A binder for this site on the Streptomyces DNA starvation/stationary phase protection protein must cover a helical surface of small and nonpolar side chains while accommodating the charged ones, mostly acidic, that lie among them. The chemical problem is to exclude water from the first group without leaving the second unpaired.

Target sequence: MSPLRTPVAAPDRSATAGILQGALVDLLDLSLLAKHAHWNLYGPRFRSLHLQFDEVVTIVRAQADEVAERAATIGASPDGQAAAIASSSSLPSFAPGRIKDTEAVTTLMSALSAVISRMRESTETTGITDPVTQDLLLGITGVLEKQLWKLRAGTNA

Starting minibinder, 92 residues: DEEDEEDEEDEEDDSEEDRALLRQQRDLIAFMRRLIRKGQFSEKVLRVLFRHIAMLGKRAPKLSPRVRRVWRRLERVAMELARALEEEERRQ

Here is the predicted structure of the unmutated complex.
Amino acid sequence: MSPLRTPVAAPDRSATAGILQGALVDLLDLSLLAKHAHWNLYGPRFRSLHLQFDEVVTIVRAQADEVAERAATIGASPDGQAAAIASSSSLPSFAPGRIKDTEAVTTLMSALSAVISRMRESTETTGITDPVTQDLLLGITGVLEKQLWKLRAGTNA
Amino acid sequence: DEEDEEDEEDEEDDSEEDRALLRQQRDLIAFMRRLIRKGQFSEKVLRVLFRHIAMLGKRAPKLSPRVRRVWRRLERVAMELARALEEEERRQ
Repeated sequence: MSPLRTPVAAPDRSATAGILQGALVDLLDLSLLAKHAHWNLYGPRFRSLHLQFDEVVTIVRAQADEVAERAATIGASPDGQAAAIASSSSLPSFAPGRIKDTEAVTTLMSALSAVISRMRESTETTGITDPVTQDLLLGITGVLEKQLWKLRAGTNA
Repeated sequence: DEEDEEDEEDEEDDSEEDRALLRQQRDLIAFMRRLIRKGQFSEKVLRVLFRHIAMLGKRAPKLSPRVRRVWRRLERVAMELARALEEEERRQ
């Protein structure tokens, strides 16, 4: 038994852990989605998007590690396995095959927006249960919003 | 809570995985009851909680009868919180 000094006591720990697990699934699936687009992309914007999607992958994988380690730190067991992602993620997916640059951007922007929205919704709850986790999620959210801005800046919309 | 006490009595027959899940479910029930008692709820808090509950249901699709029973109780408390929010918003 972990004796004393878990940073967050039950029941707040369980509520916080659920939020972290959801964020972990989102960030991991976002990395898979971005890498998939990176491999299958075609079109006039190939060169810039090929690099940009791989930057997204790097960023969200680092963020996933921070989220998983926070979950472990508060005494939860994060689950980043493929089965958990497949069953729990609500991010969009691509049809098999090559992906037009415009479709790749639209899908990635939609996925980023959904993850950002869920993280922002979590800030009120984490403010109640664990402000340190709230701070982590706020930081992640800001970085993701910057990535969304970058994708948006490259579109005509 | 009498429901929590009953479930704890039977836990020794459950797998370690089921016991861990039951603990998470009970913690979440206790958390939600505190939110109701203290009036610390909003649409965002509810949305987060319902997503969490849905996620737990997906992670344990072949639930033991006890885990499934507690899961239904978890949903009921979440609906109680939702009703409390609707009442609060109507008064405002």

All structures and outcomes here are computed predictions, and none is confirmed by experiment. Each round alters the best design so far, called the template, and is judged against it.

## Round 1: L35Y/R47V

Binder L35, in helix 2, rests against target I128, and binder R47, in helix 3, forms a salt bridge with target E121. With both replaced, predicted affinity falls sharply. The variant cannot be placed reliably on the target, so its contacts are unknown. Tyrosine may be too bulky and valine cannot form an ion pair, but the two effects are not separated.

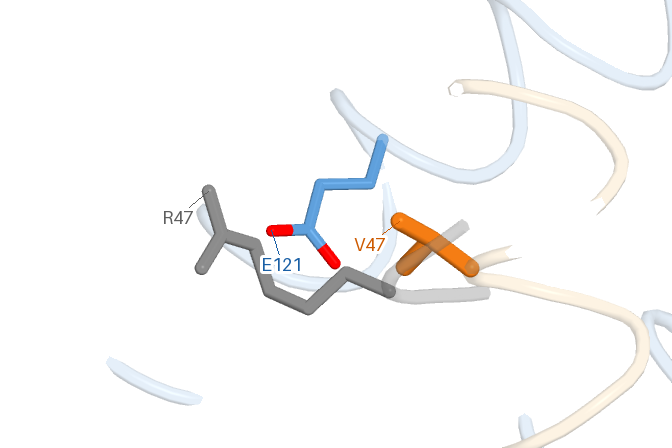
R47V is shown near target E121, with the old side chain in gray, the new one in orange and the target's residues in blue. Dashes in these pictures mark polar contacts in a single prediction; the description keeps to bonds found in a majority of the models.

## Round 2: R51E/M55V

Binder R51 pairs with target E121 while lying against the like-charged R118, and binder M55 touches target Q21. The calculation strongly disfavors the double change, and no dependable binding mode emerges. Glutamate could in principle complement R118, but it may be repelled by E121, and the shorter valine may fail to reach Q21.

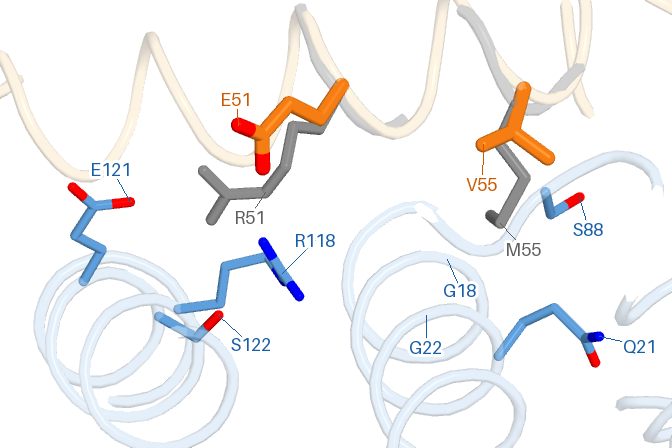
R51E/M55V is overlaid on the template's pose near target Q21, R118 and E121.

## Round 3: V48T

Binder V48 contacts target I19 and E121. Threonine scores about the same, and the template is retained. T48 touches target I19 and S122. Threonine has nearly the shape of valine, which probably lets it fill the same space, with its hydroxyl tolerated beside the serine.

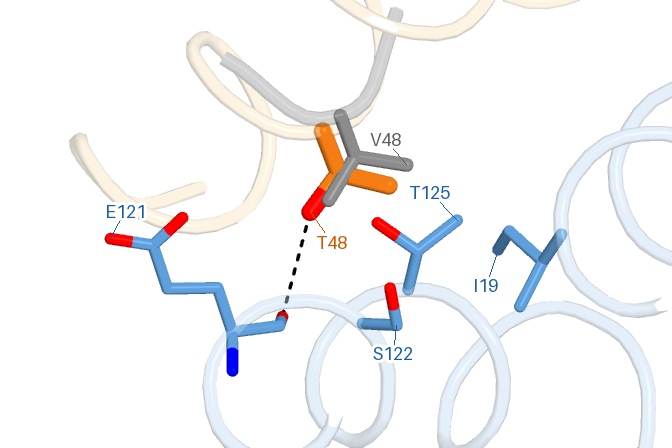
V48T is shown with target I19, E121, S122 and T125.

## Round 4: V45E

Binder V45 lies against target E124. By the model, the glutamate variant is far less likely to bind. Its position on the target is uncertain, but repulsion between two neighboring carboxylates is a plausible cause.

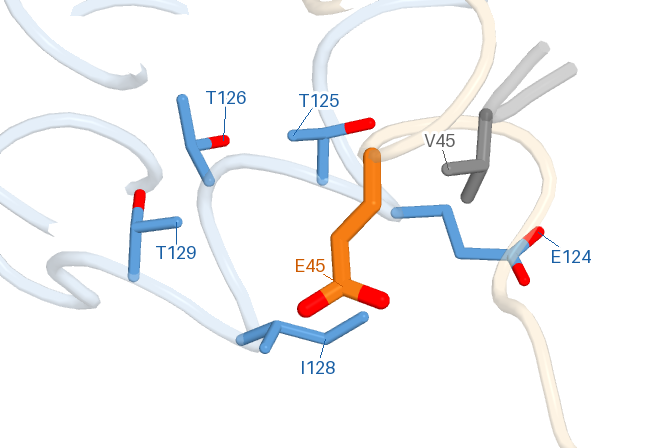
V45E is overlaid on the template's pose near target E124, T125 and I128.

## Round 5: L35S

Here binder L35, the partner of target I128, changes alone. The variant is far inferior by the score and has no well-defined placement. Serine is small and polar, so the result suggests that nonpolar coverage of I128 matters to the interface.

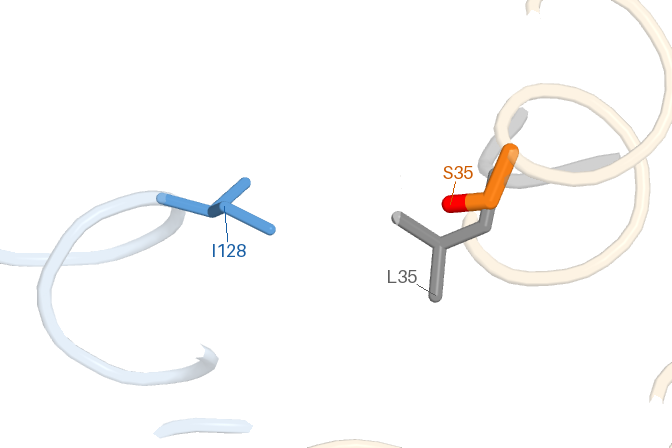
L35S is overlaid on the template's pose beside target I128.

## Round 6: F31L/R34V

Binder F31 spans target P11, A15, T125 and T129, while binder R34 makes a salt bridge to target D12. This pair of changes heavily underperforms in silico, leaving no trustworthy complex to inspect. Leucine probably covers less surface than the ring, and valine removes the charge. Either could account for the loss.

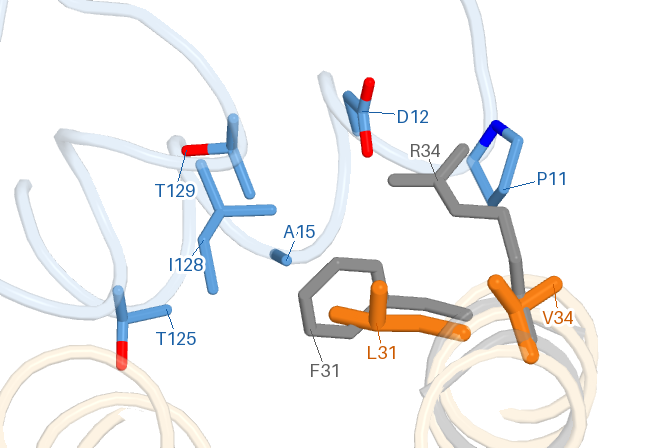
F31L/R34V is overlaid on the template's pose near target P11, D12, A15, T125 and T129.

## Round 7: R34Y

Binder R34, paired with target D12, is now the only residue replaced. Predicted affinity drops steeply, and the binder's orientation becomes uncertain. Tyrosine offers bulk and a hydroxyl but no positive charge, which points to the salt bridge as a likely anchor.

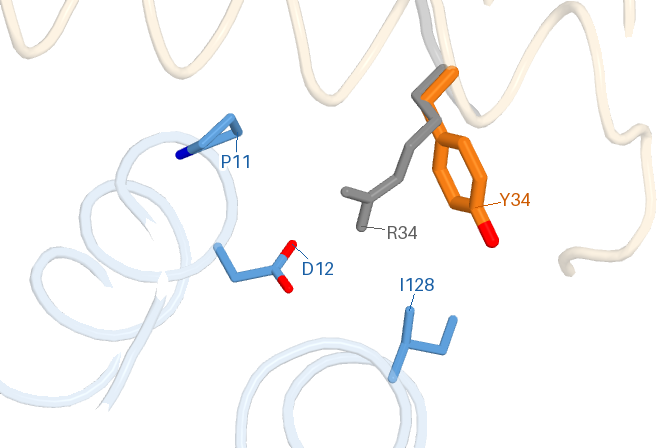
R34Y is shown with target P11, D12 and I128.

## Round 8: D27Y/R34K

Binder D27 touches target P11 and hydrogen-bonds to S14, and binder R34 pairs with target D12. The combination is strongly disfavored by the calculation, which yields no reliable arrangement. Keeping a positive charge at position 34 is therefore not enough in this variant. Lysine may lack arginine's reach, or tyrosine may disrupt the fit at S14.

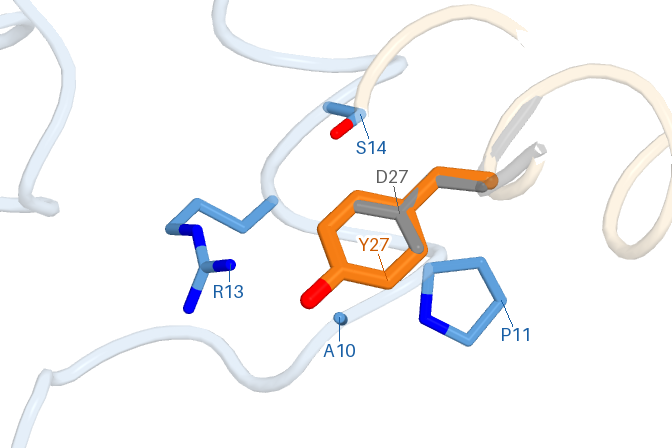
D27Y is overlaid on the template's pose near target A10, P11, R13 and S14.

## Round 9: F31Y/V48H

Binder F31 sits among target P11, A15, T125 and T129, and binder V48 meets target I19 and E121. The model rates this variant much less likely to bind and cannot settle its placement. Both changes add size and polarity at close contacts, so crowding or burial of a polar group is plausible at either position.

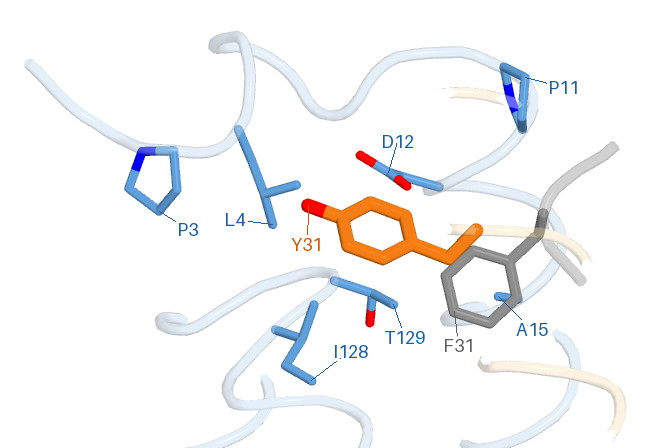
F31Y is shown with target P11, D12, A15, I128 and T129.

## Round 10: A20E

Binder A20, in helix 2, makes no consistent contact with the target. With glutamate there, predicted affinity rises, and the variant becomes the template. E20 has no consistent target partner either, so the contacts do not explain the gain.

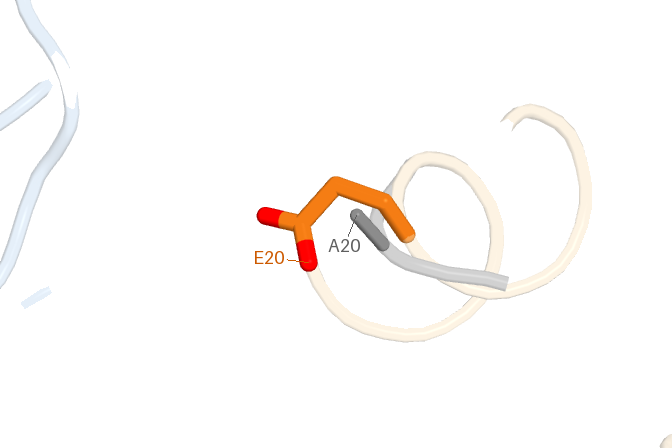
A20E is shown with no target residue near enough to draw.

## Round 11: K44A/H52I

In helix 3, binder K44 leans on target E121 without a salt bridge, and binder H52 lies over target G18. The variant greatly outperforms the template in silico and replaces it. A44 still touches E121, while I52 covers target A15 as well as G18. Elsewhere, binder F31 gains target I128 and binder M55 gains target G22. Isoleucine plausibly suits the small, nonpolar alanine and glycine surface better than histidine does, although the gain cannot be assigned to either change alone.

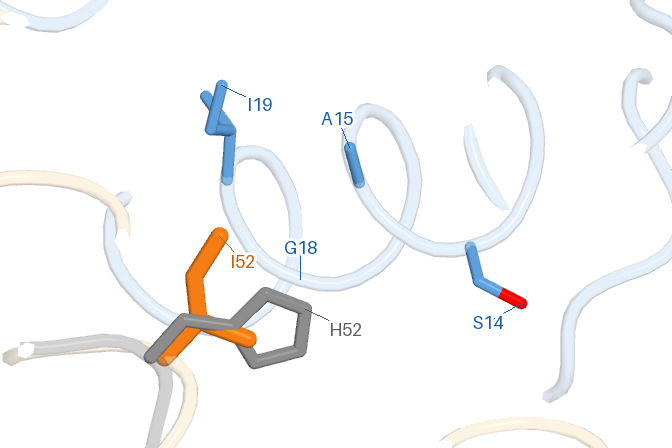
H52I is shown with target S14, A15, G18 and I19.

## Round 12: R23Y/Q24L/R51N

Binder R23 has no stable target partner, Q24 only grazes target S14, and R51 contacts target R118 while pairing with E121. The triple change is far inferior by the score. Y23 and L24 remain as peripheral as the residues they replace, but N51 loses both partners, and binder V48 loses a contact it makes with target T125 in the template. Loss of the long, charged R51 is the likeliest cause and agrees with round 2, though neither round isolates it.

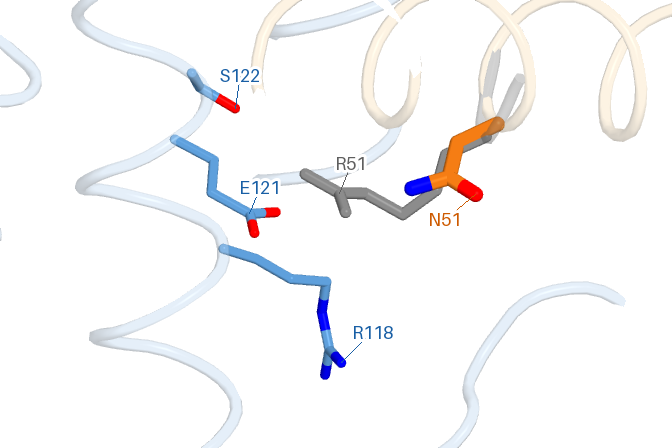
R51N is shown with target R118, E121 and S122.

## Round 13: D27N/V48Q

Binder D27 contacts target P11 and hydrogen-bonds to S14, while binder V48 touches target I19, E121 and T125. Predicted affinity falls with the two amides, and the template stays. N27 keeps the old contacts and adds a hydrogen bond to the backbone of target A10. Q48 leaves T125 and hydrogen-bonds to target E121 and S122. Meanwhile, binder R51 gives up its E121 salt bridge for the backbone of target G22, and binder I52 loses target A15. Glutamine may displace R51 from E121, so that the new hydrogen bonds cost more than they return.

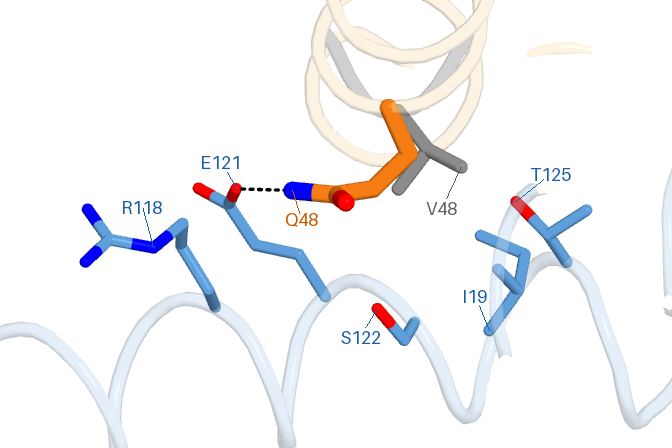
V48Q is shown with target I19, R118, E121, S122 and T125.

## Round 14: L35Q/R47F/V48I

Binder L35 covers target I128, R47 pairs with target E121, and V48 meets target I19, E121 and T125. The calculation disfavors this set by a wide margin and gives no credible geometry for the complex. A polar residue at 35 and an uncharged one at 47 echo rounds 5 and 1. Those changes could suffice, so the effect of isoleucine at 48 remains unknown.

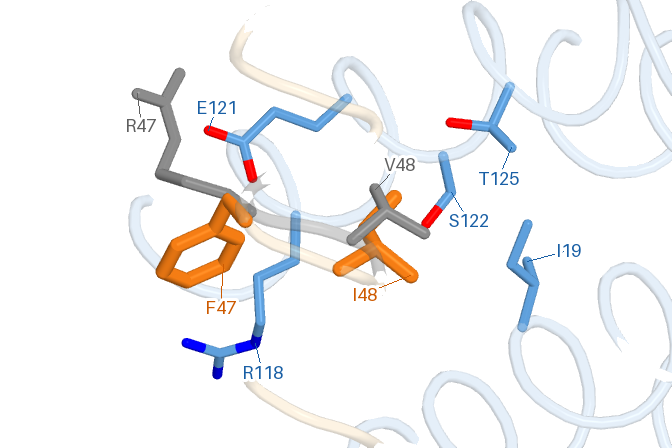
R47F/V48I is overlaid on the template's pose near target I19, R118, E121 and T125.

## Round 15: Q25A/A30E/V48T

Binder Q25 makes no lasting target contact, A30 touches target P11, and V48 lies against target I19, E121 and T125. By the model, the variant is more likely to bind, and it becomes the template. A25 stays out of the interface, E30 keeps P11, and T48 contacts target I19 and S122. Binder A44 gains target E124 and binder K58 regains its starting contact with target S87, while binder M55 loses target G22. Because V48T alone is neutral in round 3, the benefit may come from the other changes or depend on the newer template.

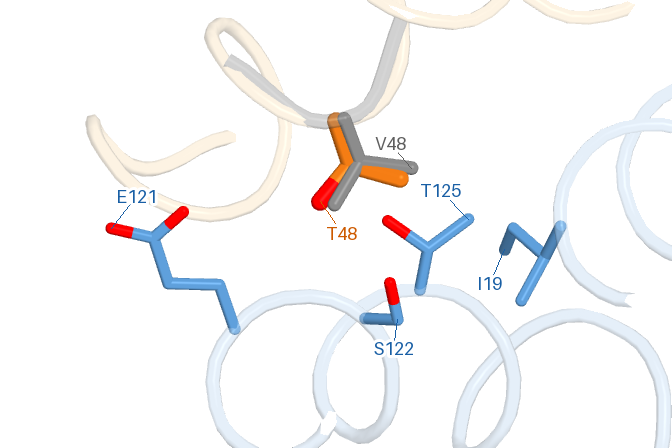
V48T is shown among target I19, E121, S122 and T125.

## Round 16: V45I

Binder V45 abuts target E124. Isoleucine leaves predicted affinity essentially unchanged, so the template keeps valine. I45 has the same partner, suggesting that there is room for the extra carbon but little for it to gain.

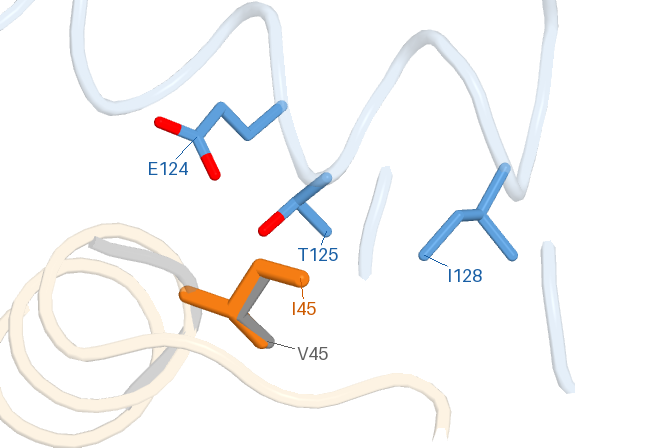
V45I is shown with target E124, T125 and I128.

## Round 17: R34L/Q40L/A44L

Binder R34 pairs with target D12, the loop residue Q40 brushes target I128, and A44 touches target E121 and E124. The three leucines underperform severely in silico, and the binding mode is unresolved. Loss of the D12 salt bridge could be enough, as round 7 suggests, although the other two changes may contribute.

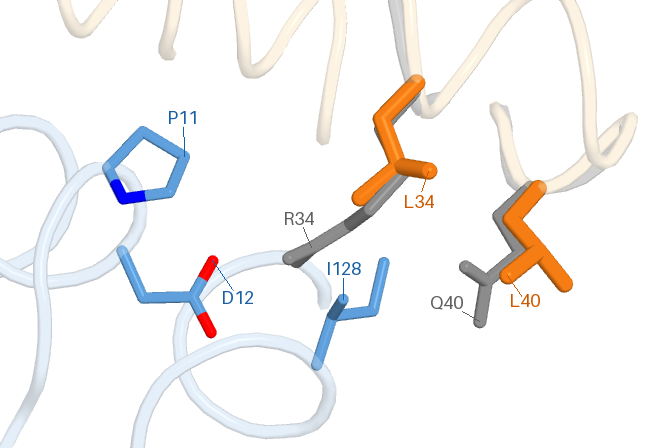
R34L/Q40L is overlaid on the template's pose near target P11, D12 and I128.

## The resulting design

The best design is the template from round 15, which carries A20E/Q25A/A30E/K44A/V48T/H52I. It is far superior to the start by the score, and its interface is predicted with confidence.

Final sequence: DEEDEEDEEDEEDDSEEDRELLRQARDLIEFMRRLIRKGQFSEAVLRTLFRIIAMLGKRAPKLSPRVRRVWRRLERVAMELARALEEEERRQ

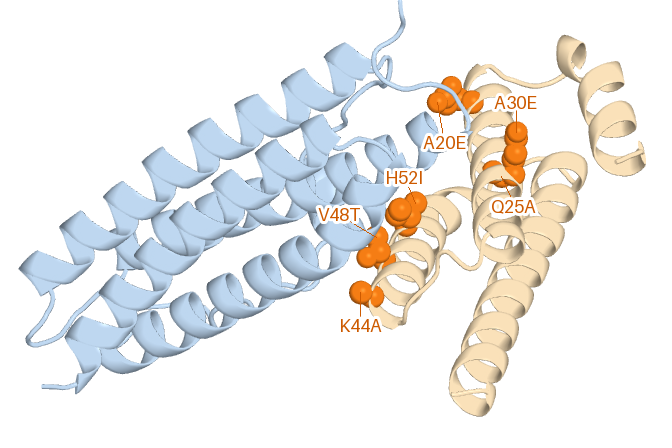
The whole final complex is shown with the target in pale blue, the binder in pale orange and the side chains that differ from the start as orange spheres.

The predictions favor a closely fitted, mostly nonpolar center flanked by arginines that reach the target's carboxylates. On binder helix 2, this means phenylalanine at 31 across target P11, A15, T125, I128 and T129, leucine at 35 against target I128, and arginine at 34 for target D12. Single changes support the roles of L35 and R34, whereas F31 is tested only in combination. The design also retains hydrogen bonds from binder D27 to target S14 and from binder S42 to target E124.

On helix 3, the favored designs keep R47 and R51 paired with target E121, and combine alanine at 44 with isoleucine at 52, the latter over target A15 and G18. These preferences also rest on combined changes. Position 48 accepts a compact valine or threonine against target I19, and position 45 accepts valine or isoleucine beside target E124.

The predictions argue against placing acids opposite target E121 or E124, making the partner of target I128 polar, and putting larger polar side chains at binder position 48. They also disfavor every variant that gives up one of the arginine salt bridges, even when it gains hydrogen bonds in exchange.